# Pairing a Strand and a Helix with a LysR Sensor Domain

The target is a LysR substrate-binding domain-containing protein from Acinetobacter. LysR-type proteins are bacterial transcription regulators, and this domain typically senses small molecules. The surface covered here is mostly greasy: an exposed strand edge near the start of the chain, neighboring strands and loops, and a helix close to the end. The binder is a 92-residue minibinder.

Everything below, structures and binding effects alike, is computed; nothing has been measured.

Target sequence: CDLFIGYIDHNKINQINTDIIDYLKLGQTEIIPVCITNNNGEAKFDINKHFPLLSYSKNAYLRNLVDQVILNQLNYRILYETDHANNLKDFVMQGAGVAWLPRITIEDELATNKVKILADTKFSIQQEIFILRNKLNKDSSLQQIWSFLKKVQV

Starting binder sequence: NKNSPLSIEIDIKGDIVDIKVFLGDVIVSLKMNAGTKGDPDEIADRVVDRLIEKLKEEGFDSGPEMDQMKILLKYLKMVLKVILIVFQKLNQ

This is the structural model for those sequences.
């Protein structure tokens, strides 16, 4: 392909052969463990103790990311697994357990202290977003597109 | 080639821009004509909206995975605008 946009982890981006691949960082996001707060703003669960996990299904993209950081590292039981990931936030808001959610999914509830982040940085998943191009493609329009992208990028 | 389970690929052949969106095992695609006249913002919005519709047809209408993809689609919109602007300059 001529251009690729994706989440690429730090180790893989550092291993890219820059003789054949150009890249630009477009932004970043994170996937964080959250649970509901009580009336005092205190988290209902503690990931350093036993907790109920609200999980993605085994085949979900986000399941694989979460498993890489929590499997055999934390003491939990899987309370709920979803094939479509669309109910995890709702169960968090009902106080059923801890879920790893993209920050954007829960941003408003974090800002109003309805939920709390349960991790230090060790259990938060950082994601960087890149655009890549094949440097060997000398097409003039692609070169102009890439030059423009470099100019508008912060 | 760096295929991840959550990614977007763009191929440009002449004026035809082929966009493929990967969300796990699901692939949706759309072709755009980079030579289309009009406002790049509006054209890019329509292309992204159509890709979102295709993802909904495949069962991805809400949730954290779709939220992650919507972030990539935001950047796709910006890239499509750049493509359209460059092709409008080439056609002047």
């Amino acid at each position: 392909c001529d251009l690729f946009i994706g989440y690429i982890d730090h180790n893989k981006i550092n291993q890219i052969n820059t003789d054949i691949i150009d890249y630009l960082k477009l932004g970043q996001t994170e996937i964080i463990p959250v649970c509901i707060t009580n009336n005092n703003g205190e988290a209902k669960f503690d990931i350093n103790k036993h907790f109920p996990l609200l999980s993605y299904s085994k085949n979900a993209y986000l399941r694989n990311l979460v498993d890489q950081v929590i499997l055999n590292q934390l003491n939990y039981r899987i309370l709920y697994e979803t094939d479509h990931a669309n109910n995890l936030k709702d169960f968090v808001m009902q106080g059923a357990g801890v879920a790893w959610l993209p920050r954007i999914t829960i941003e408003d509830e974090l800002a109003t202290n309805k939920v709390k982040i349960l991790a230090d940085t060790k259990f938060s998943i950082q994601q960087e977003i890149f655009i890549l191009r094949n440097k060997l493609n000398k097409d003039s329009s692609l070169q102009q597109i890439w030059s423009f992208l470099k100019k508008v990028q912060v | 080639n760096k295929n991840s389970p959550l990614s977007i690929e763009i191929d440009i052949k002449g004026d035809i821009v082929d966009i493929k969106v990967f969300l796990g095992d699901v692939i949706v695609s759309l072709k755009m004509n980079a030579g289309t006249k009009g406002d790049p913002d509006e054209i890019a919005d329509r292309v992204v909206d159509r890709l979102i519709e295709k993802l909904k047809e495949e069962g991805f209408d809400s949730g954290p995975e779709m939220d992650q993809m919507k972030i990539l689609l935001k950047y796709l919109k910006m890239v499509l605008k750049v493509i359209l602007i460059v092709f409008q300059k080439l056609n002047q």

The binder's first strand, around Leu6 to Ile12, runs beside the target's Asp2 to Tyr7 and shares backbone hydrogen bonds with it. Its second helix, from about Pro64 onward, lies across the target. The early turns sit near target Tyr61 and Pro102, the middle covers Ile5 and Ile129, and the far end meets the helix holding Ile145 and Phe148. Each mutant below is compared with the working design, the best version so far.

## Ile10Ala with Glu65Asp

With Ile10Ala on the strand and Glu65Asp on the second helix, does the binder become less sticky toward the target?

Result: No, it is predicted to be about equally sticky, and the working design stays. Ile10 rests on target Leu3 and pairs through its backbone with Asp2 and Leu3. Ala10 loses the side-chain contact but keeps the pairing, which may be why little changes. Glu65 hydrogen-bonds to the backbone of target Tyr61; the shorter Asp65 only grazes that area.

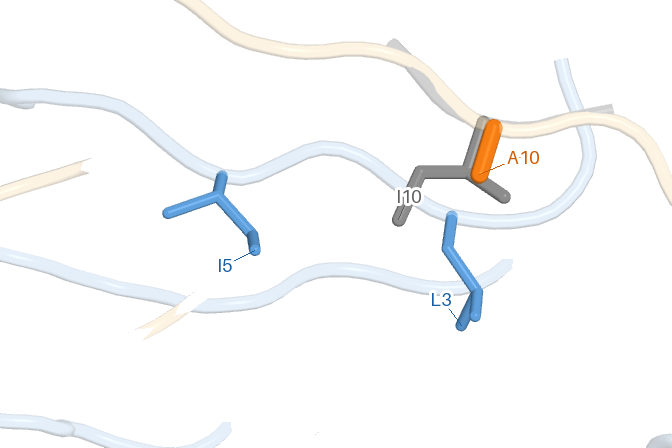
Ile10Ala, with the old side chain in gray, the new one in orange, and target Leu3 and Ile5 in blue. Only one of the repeated predictions is pictured each time, with dashes for its possible hydrogen bonds; the text follows the consensus of the predictions, so the two can differ.

## Ile12Leu with Leu72Met

What do Ile12Leu, at the strand's end, and Leu72Met, mid-helix, do to affinity for the target?

Result: They leave predicted affinity about unchanged, so neither is kept. Leu12 holds its backbone bond to target Asp2 and newly reaches Leu142 and Ile145. Met72 trades target Ile129 for Ile5, while the binder's Val79 loses Ile5. One set of greasy contacts seems to replace another.

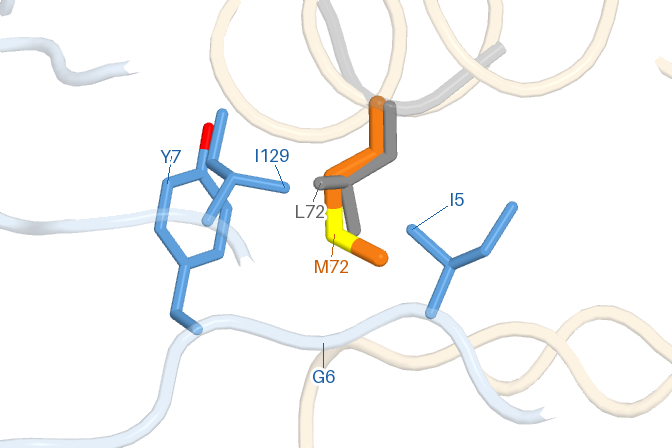
Leu72Met beside target residues Ile5, Gly6, Tyr7 and Ile129.

## Ile71Arg with Leu90Met

Does pairing Ile71Arg with Leu90Met, near the helix's far end, hurt the binder's binding?

Result: No, predicted binding is essentially unchanged, and the working design stands. Ile71 sits against target Thr29 and Ile104. Arg71 gives those up for Ile129 and a hydrogen bond to the backbone of Gln28, a plausible even trade for a long, polar side chain. Met90 touches target Ser141 and Gln144 more firmly than Leu90 did.

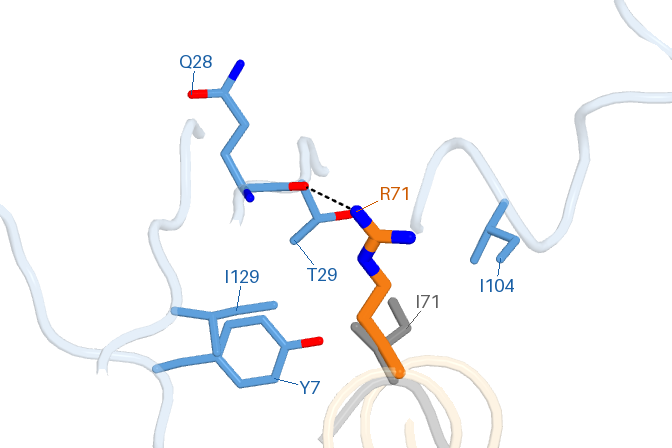
Ile71Arg near target residues Tyr7, Gln28, Thr29, Ile104 and Ile129.

## Ile8Val with Glu65Asp

With Ile8Val in the strand and Glu65Asp on the helix, does the binder become less sticky?

Result: No, the prediction is about equal stickiness, and nothing is carried forward. Val8 keeps the backbone pairing with target Ile5, as expected from so similar a side chain. Asp65 again loses the hydrogen bond to Tyr61's backbone, without a visible penalty.

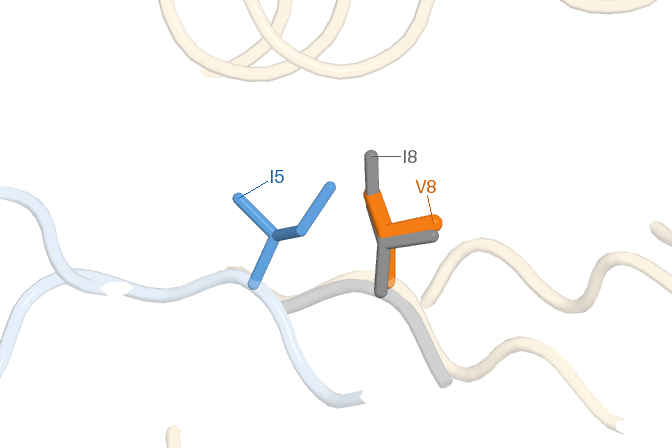
Ile8Val beside target Ile5.

## Asp11Phe with Ile71Arg

What does Asp11Phe, late in the strand, do to affinity when combined with Ile71Arg?

Result: It leaves predicted affinity about the same, so the working design is unchanged. Asp11 hydrogen-bonds to the backbone of target Asp2 but also holds its negative charge close to that acid. Phe11 removes both features, which may cancel out, and still touches target Cys1. Arg71 makes the same swap as before.

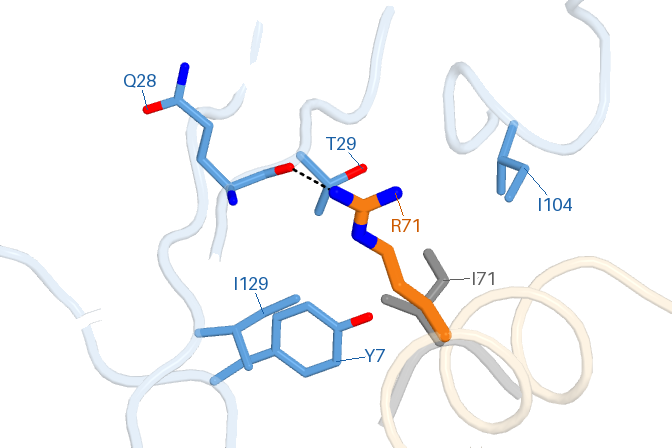
Ile71Arg, here combined with Asp11Phe, near target residues Tyr7, Gln28, Thr29, Ile104 and Ile129.

## Pro5Lys with Phe60Tyr

Do Pro5Lys, in the loop before the strand, and Phe60Tyr, in the loop before the second helix, hurt binding?

Result: No, they are predicted to help, and both join the working design. Lys5 actually gives up Pro5's contact with target Tyr61. Tyr60 reaches target His84, where Phe60 had no lasting contact, and Glu65 gains a second hydrogen bond, to the backbone of Leu62. The contacts don't show which mutation matters.

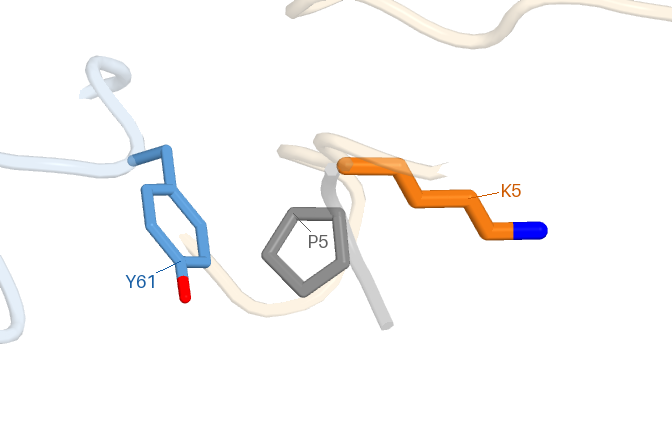
Pro5Lys near target Tyr61.

## Ile85Leu with Lys89Tyr

With Ile85Leu and Lys89Tyr, both late in the helix, does the binder become less sticky?

Result: No, it is predicted to be about equally sticky, and neither mutation is adopted. Ile85 rests on target Phe148, which Leu85 only brushes. Lys89 had a marginal touch there, and Tyr89 has none. This edge of the helix appears to contribute little.

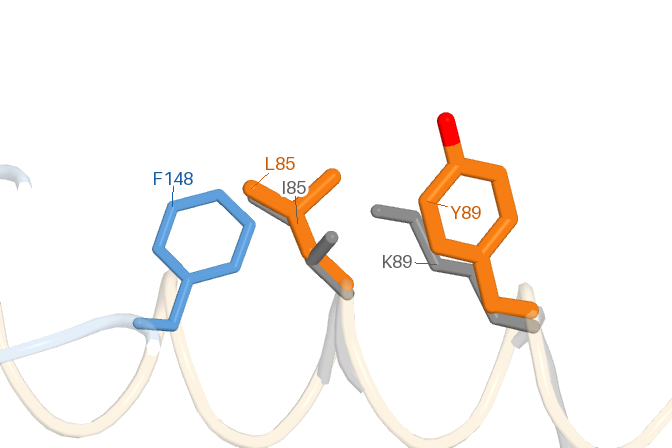
Ile85Leu and Lys89Tyr near target Phe148.

## Gly24Asn with Tyr60Gln

What do Gly24Asn, in a loop, and Tyr60Gln, at a position already changed once, do to affinity?

Result: They raise it, by prediction, and both are carried forward. Gly24 touches nothing on the target. Asn24 rests on target Ala60 and hydrogen-bonds to the backbone of Tyr61, something glycine has no side chain to do, so it is the likelier source of the gain. Gln60 loses Tyr60's contact with His84, which therefore looks dispensable.

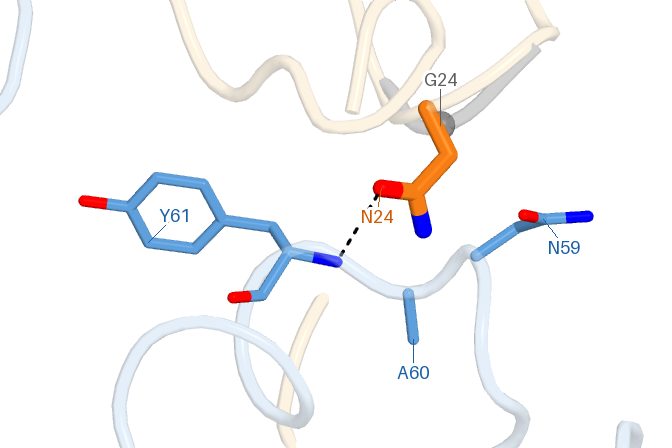
Gly24Asn near target residues Asn59, Ala60 and Tyr61.

## Val82Asn with Leu90Pro

Do Val82Asn and Leu90Pro, both on the far half of the helix, hurt the binder's binding?

Result: No, predicted binding is about the same, and the working design remains. Asn82 loses target Ile145 but still meets Phe148 and Leu149. Pro90 drops Leu90's contact with Ser141. Proline usually disrupts helices, but position 90 is almost at the chain's end, where that may matter less.

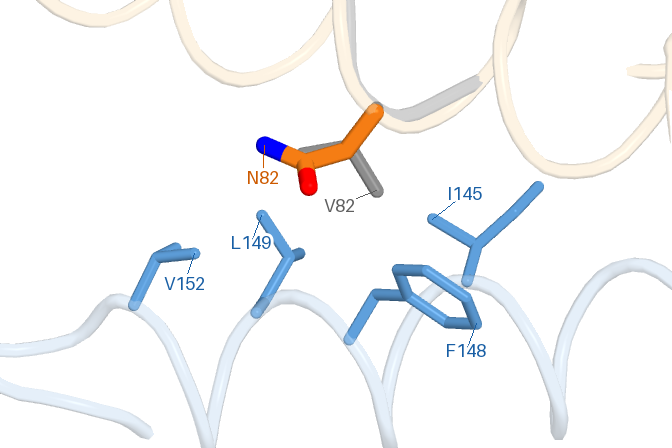
Val82Asn near target residues Ile145, Phe148, Leu149 and Val152.

## Asp11Gln with Glu65Tyr

With Asp11Gln in the strand and Glu65Tyr on the helix, does the binder become less sticky?

Result: Yes, it is predicted to be less sticky, so both mutations are dropped. Gln11 merely skims target Asp2. Tyr65 adds contacts with Tyr61 and Ala85 but keeps only one of Glu65's two hydrogen bonds, and Asn24 loses its hold on Ala60 and Tyr61. Tyrosine's bulk may be crowding that loop, though the pair isn't separated.

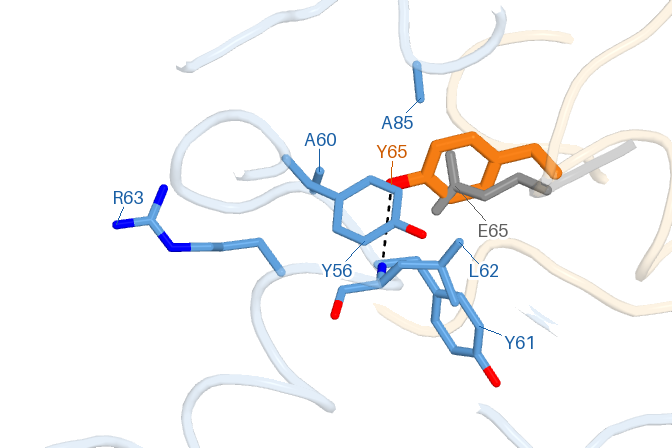
Glu65Tyr among target residues Tyr56, Ala60, Tyr61, Leu62, Arg63 and Ala85.

## Phe87Leu with Leu90Phe

What do Phe87Leu and Leu90Phe, near the helix's end, do to affinity for the target?

Result: They leave predicted affinity about unchanged, and neither is kept. Leu87 only just meets target Ser141, where Phe87 sat firmly. Phe90 moves from Ser141 to Gln144. Shifting the aromatic ring along the helix seems to make little difference.

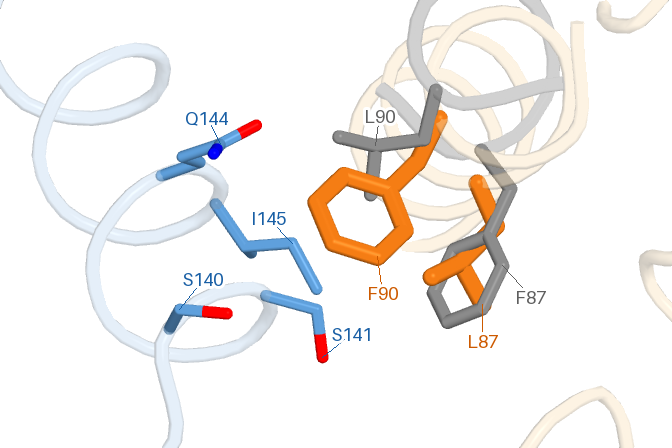
Leu90Phe and Phe87Leu near target residues Ser140, Ser141, Gln144 and Ile145.

## Pro64Leu with Val86Ala

Do Pro64Leu, at the start of the second helix, and Val86Ala, toward its end, hurt binding?

Result: Yes, the predicted loss is large, and the working design stays. Leu64 swaps target Leu101 for Leu62 and keeps its other neighbors. Ala86, being smaller, loses Gln144. Asn24 also loses both its contacts. Those changes look modest beside the size of the drop, and the two mutations can't be told apart.

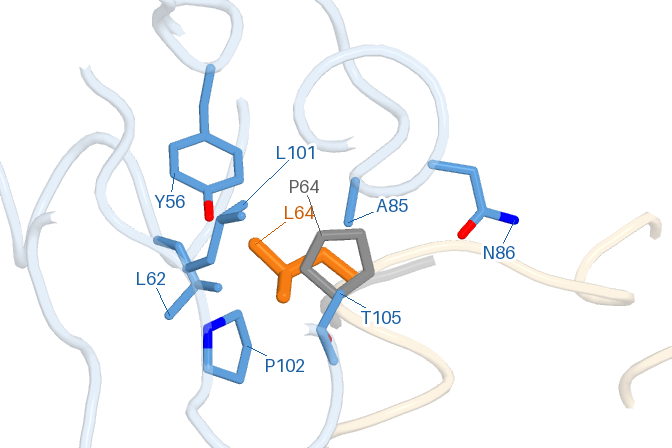
Pro64Leu among target residues Tyr56, Leu62, Ala85, Asn86, Leu101, Pro102 and Thr105.

## Glu65Lys with Val86Leu

With Glu65Lys and Val86Leu, on opposite halves of the helix, does the binder become less sticky?

Result: Yes, far less sticky by prediction, and neither is carried forward. Lys65 reverses the charge and loses both hydrogen bonds to the backbone of Tyr61 and Leu62, a likely part of the damage. Ser4's hydrogen bond to Asn59's backbone goes too, as do Leu6's contact with Tyr61 and Asn24's with Ala60. Leu86 loses only Phe148.

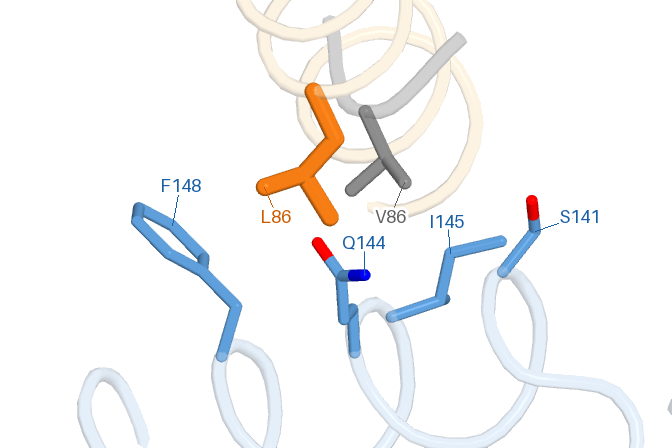
Val86Leu near target residues Ser141, Gln144, Ile145 and Phe148.

## Glu65Val with Val82Ile

What do Glu65Val and Val82Ile do to affinity for the target?

Result: They lower it, according to the prediction, and the working design stands. Val65 still touches target Leu62 but can't form Glu65's side-chain hydrogen bonds. Ile82 keeps all of Val82's contacts, so position 65 is the likelier weak point, though this pair doesn't prove it.

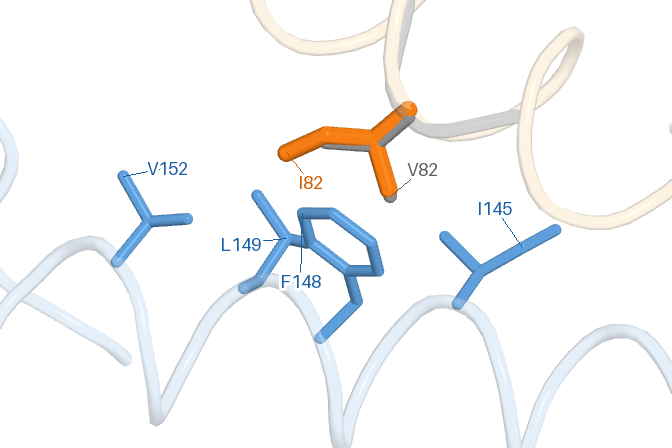
Val82Ile near target residues Ile145, Phe148, Leu149 and Val152.

## Leu6Ser with Asn24Ser

Do Leu6Ser, at the start of the strand, and Asn24Ser, in the loop, hurt the binder's binding?

Result: Yes, the predicted harm is large, and both are rejected. Leu6 sits against target Tyr7 and Tyr61; small, polar Ser6 reaches neither. Ser24 loses Asn24's contacts as well. The whole binder shifts, breaking the backbone pairing between Ile8 and target Ile5. Either mutation could be responsible.

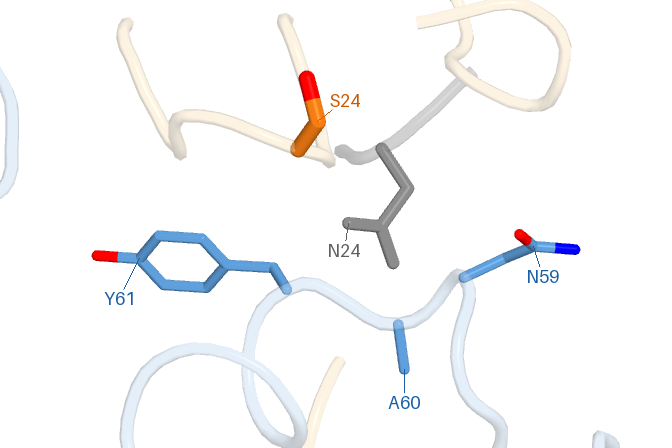
Asn24Ser near target residues Asn59, Ala60 and Tyr61.

## Ser7Glu with Ile71Met

With Ser7Glu in the strand and Ile71Met on the helix, does the binder become less sticky?

Result: No, about equally sticky by prediction, and the working design is unchanged. Glu7 still rests on target Phe4. Met71 exchanges Thr29 for Ile104 and Ile129, a reasonable swap for a flexible, greasy side chain.

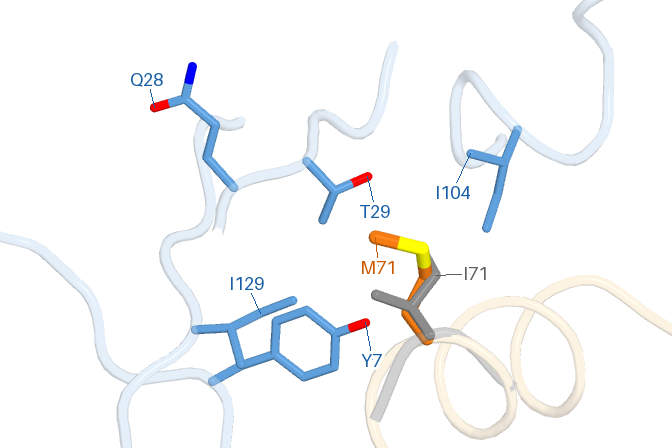
Ile71Met near target residues Tyr7, Gln28, Thr29, Ile104 and Ile129.

## Ile10Leu with Glu65Asp

What does Ile10Leu, mid-strand, do to affinity when combined with Glu65Asp?

Result: It lowers predicted affinity by a large margin, so neither mutation is kept. Leu10 leaves target Leu3 for Ile145, and the strand slides: Leu6, not Ile8, now pairs with Ile5. Asp65 keeps its hydrogen bonds to Tyr61 and Leu62 and was harmless in two earlier mutants, so suspicion falls on Leu10, though the background has changed since.

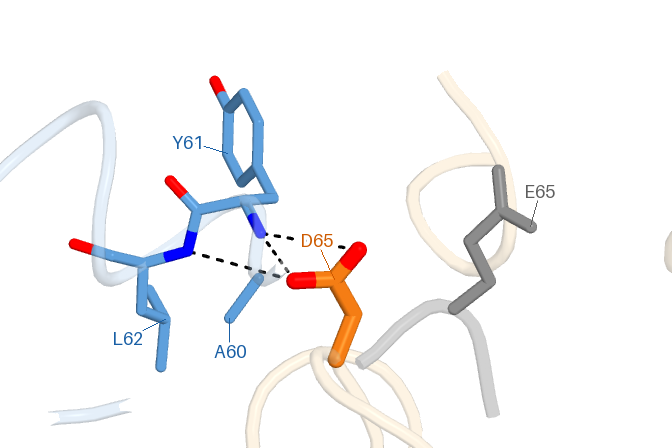
Glu65Asp near target residues Ala60, Tyr61 and Leu62, with the old binder laid onto the new pose.

## The design that comes out ahead

The best design is the one carrying Pro5Lys, Gly24Asn and Phe60Gln, the last reached by way of tyrosine. It is predicted to bind far better than the start, with a confidently modelled interface.

Final binder sequence: NKNSKLSIEIDIKGDIVDIKVFLNDVIVSLKMNAGTKGDPDEIADRVVDRLIEKLKEEGQDSGPEMDQMKILLKYLKMVLKVILIVFQKLNQ

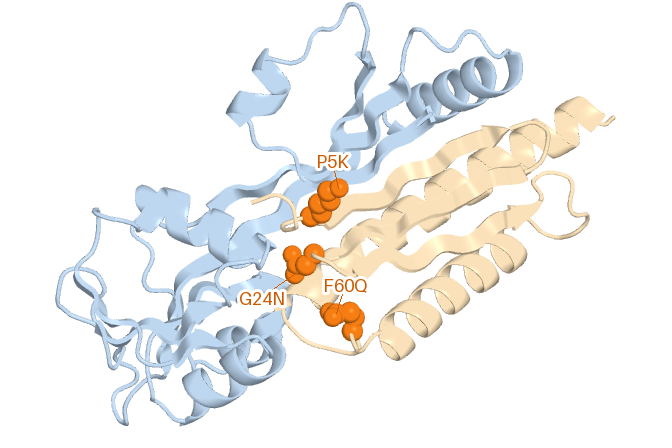
The whole final complex, target pale blue and binder pale orange, with the side chains that differ from the start as orange spheres.

## What this target wants from a binder

The predictions favor a strand paired with the target's Asp2 to Ile5 edge. Position 8 accepts Ile or Val. Position 10 accepts Ile or Ala, while Leu appears in a mutant whose strand slips. A greasy Leu6 against Tyr7 and Tyr61 looks worth keeping, though it was tested only alongside a change at 24.

Around target Ala60 to Leu62, the predictions favor Asn24 and an acid at 65. Asp65 was tolerated twice, while Lys, Val and Tyr there each featured in a losing pair. Pro64 is also best left alone, with the same caveat.

The helix's middle and far end need broad greasy cover more than exact side chains: position 71 takes Ile, Met or Arg, and 82, 85, 87 and 90 each tolerate at least one substitution. Position 86 is unresolved, since both its changes came with suspect partners. The main things to avoid are losing the acid at 65, stripping Asn24 from its loop, and disturbing the strand's pairing.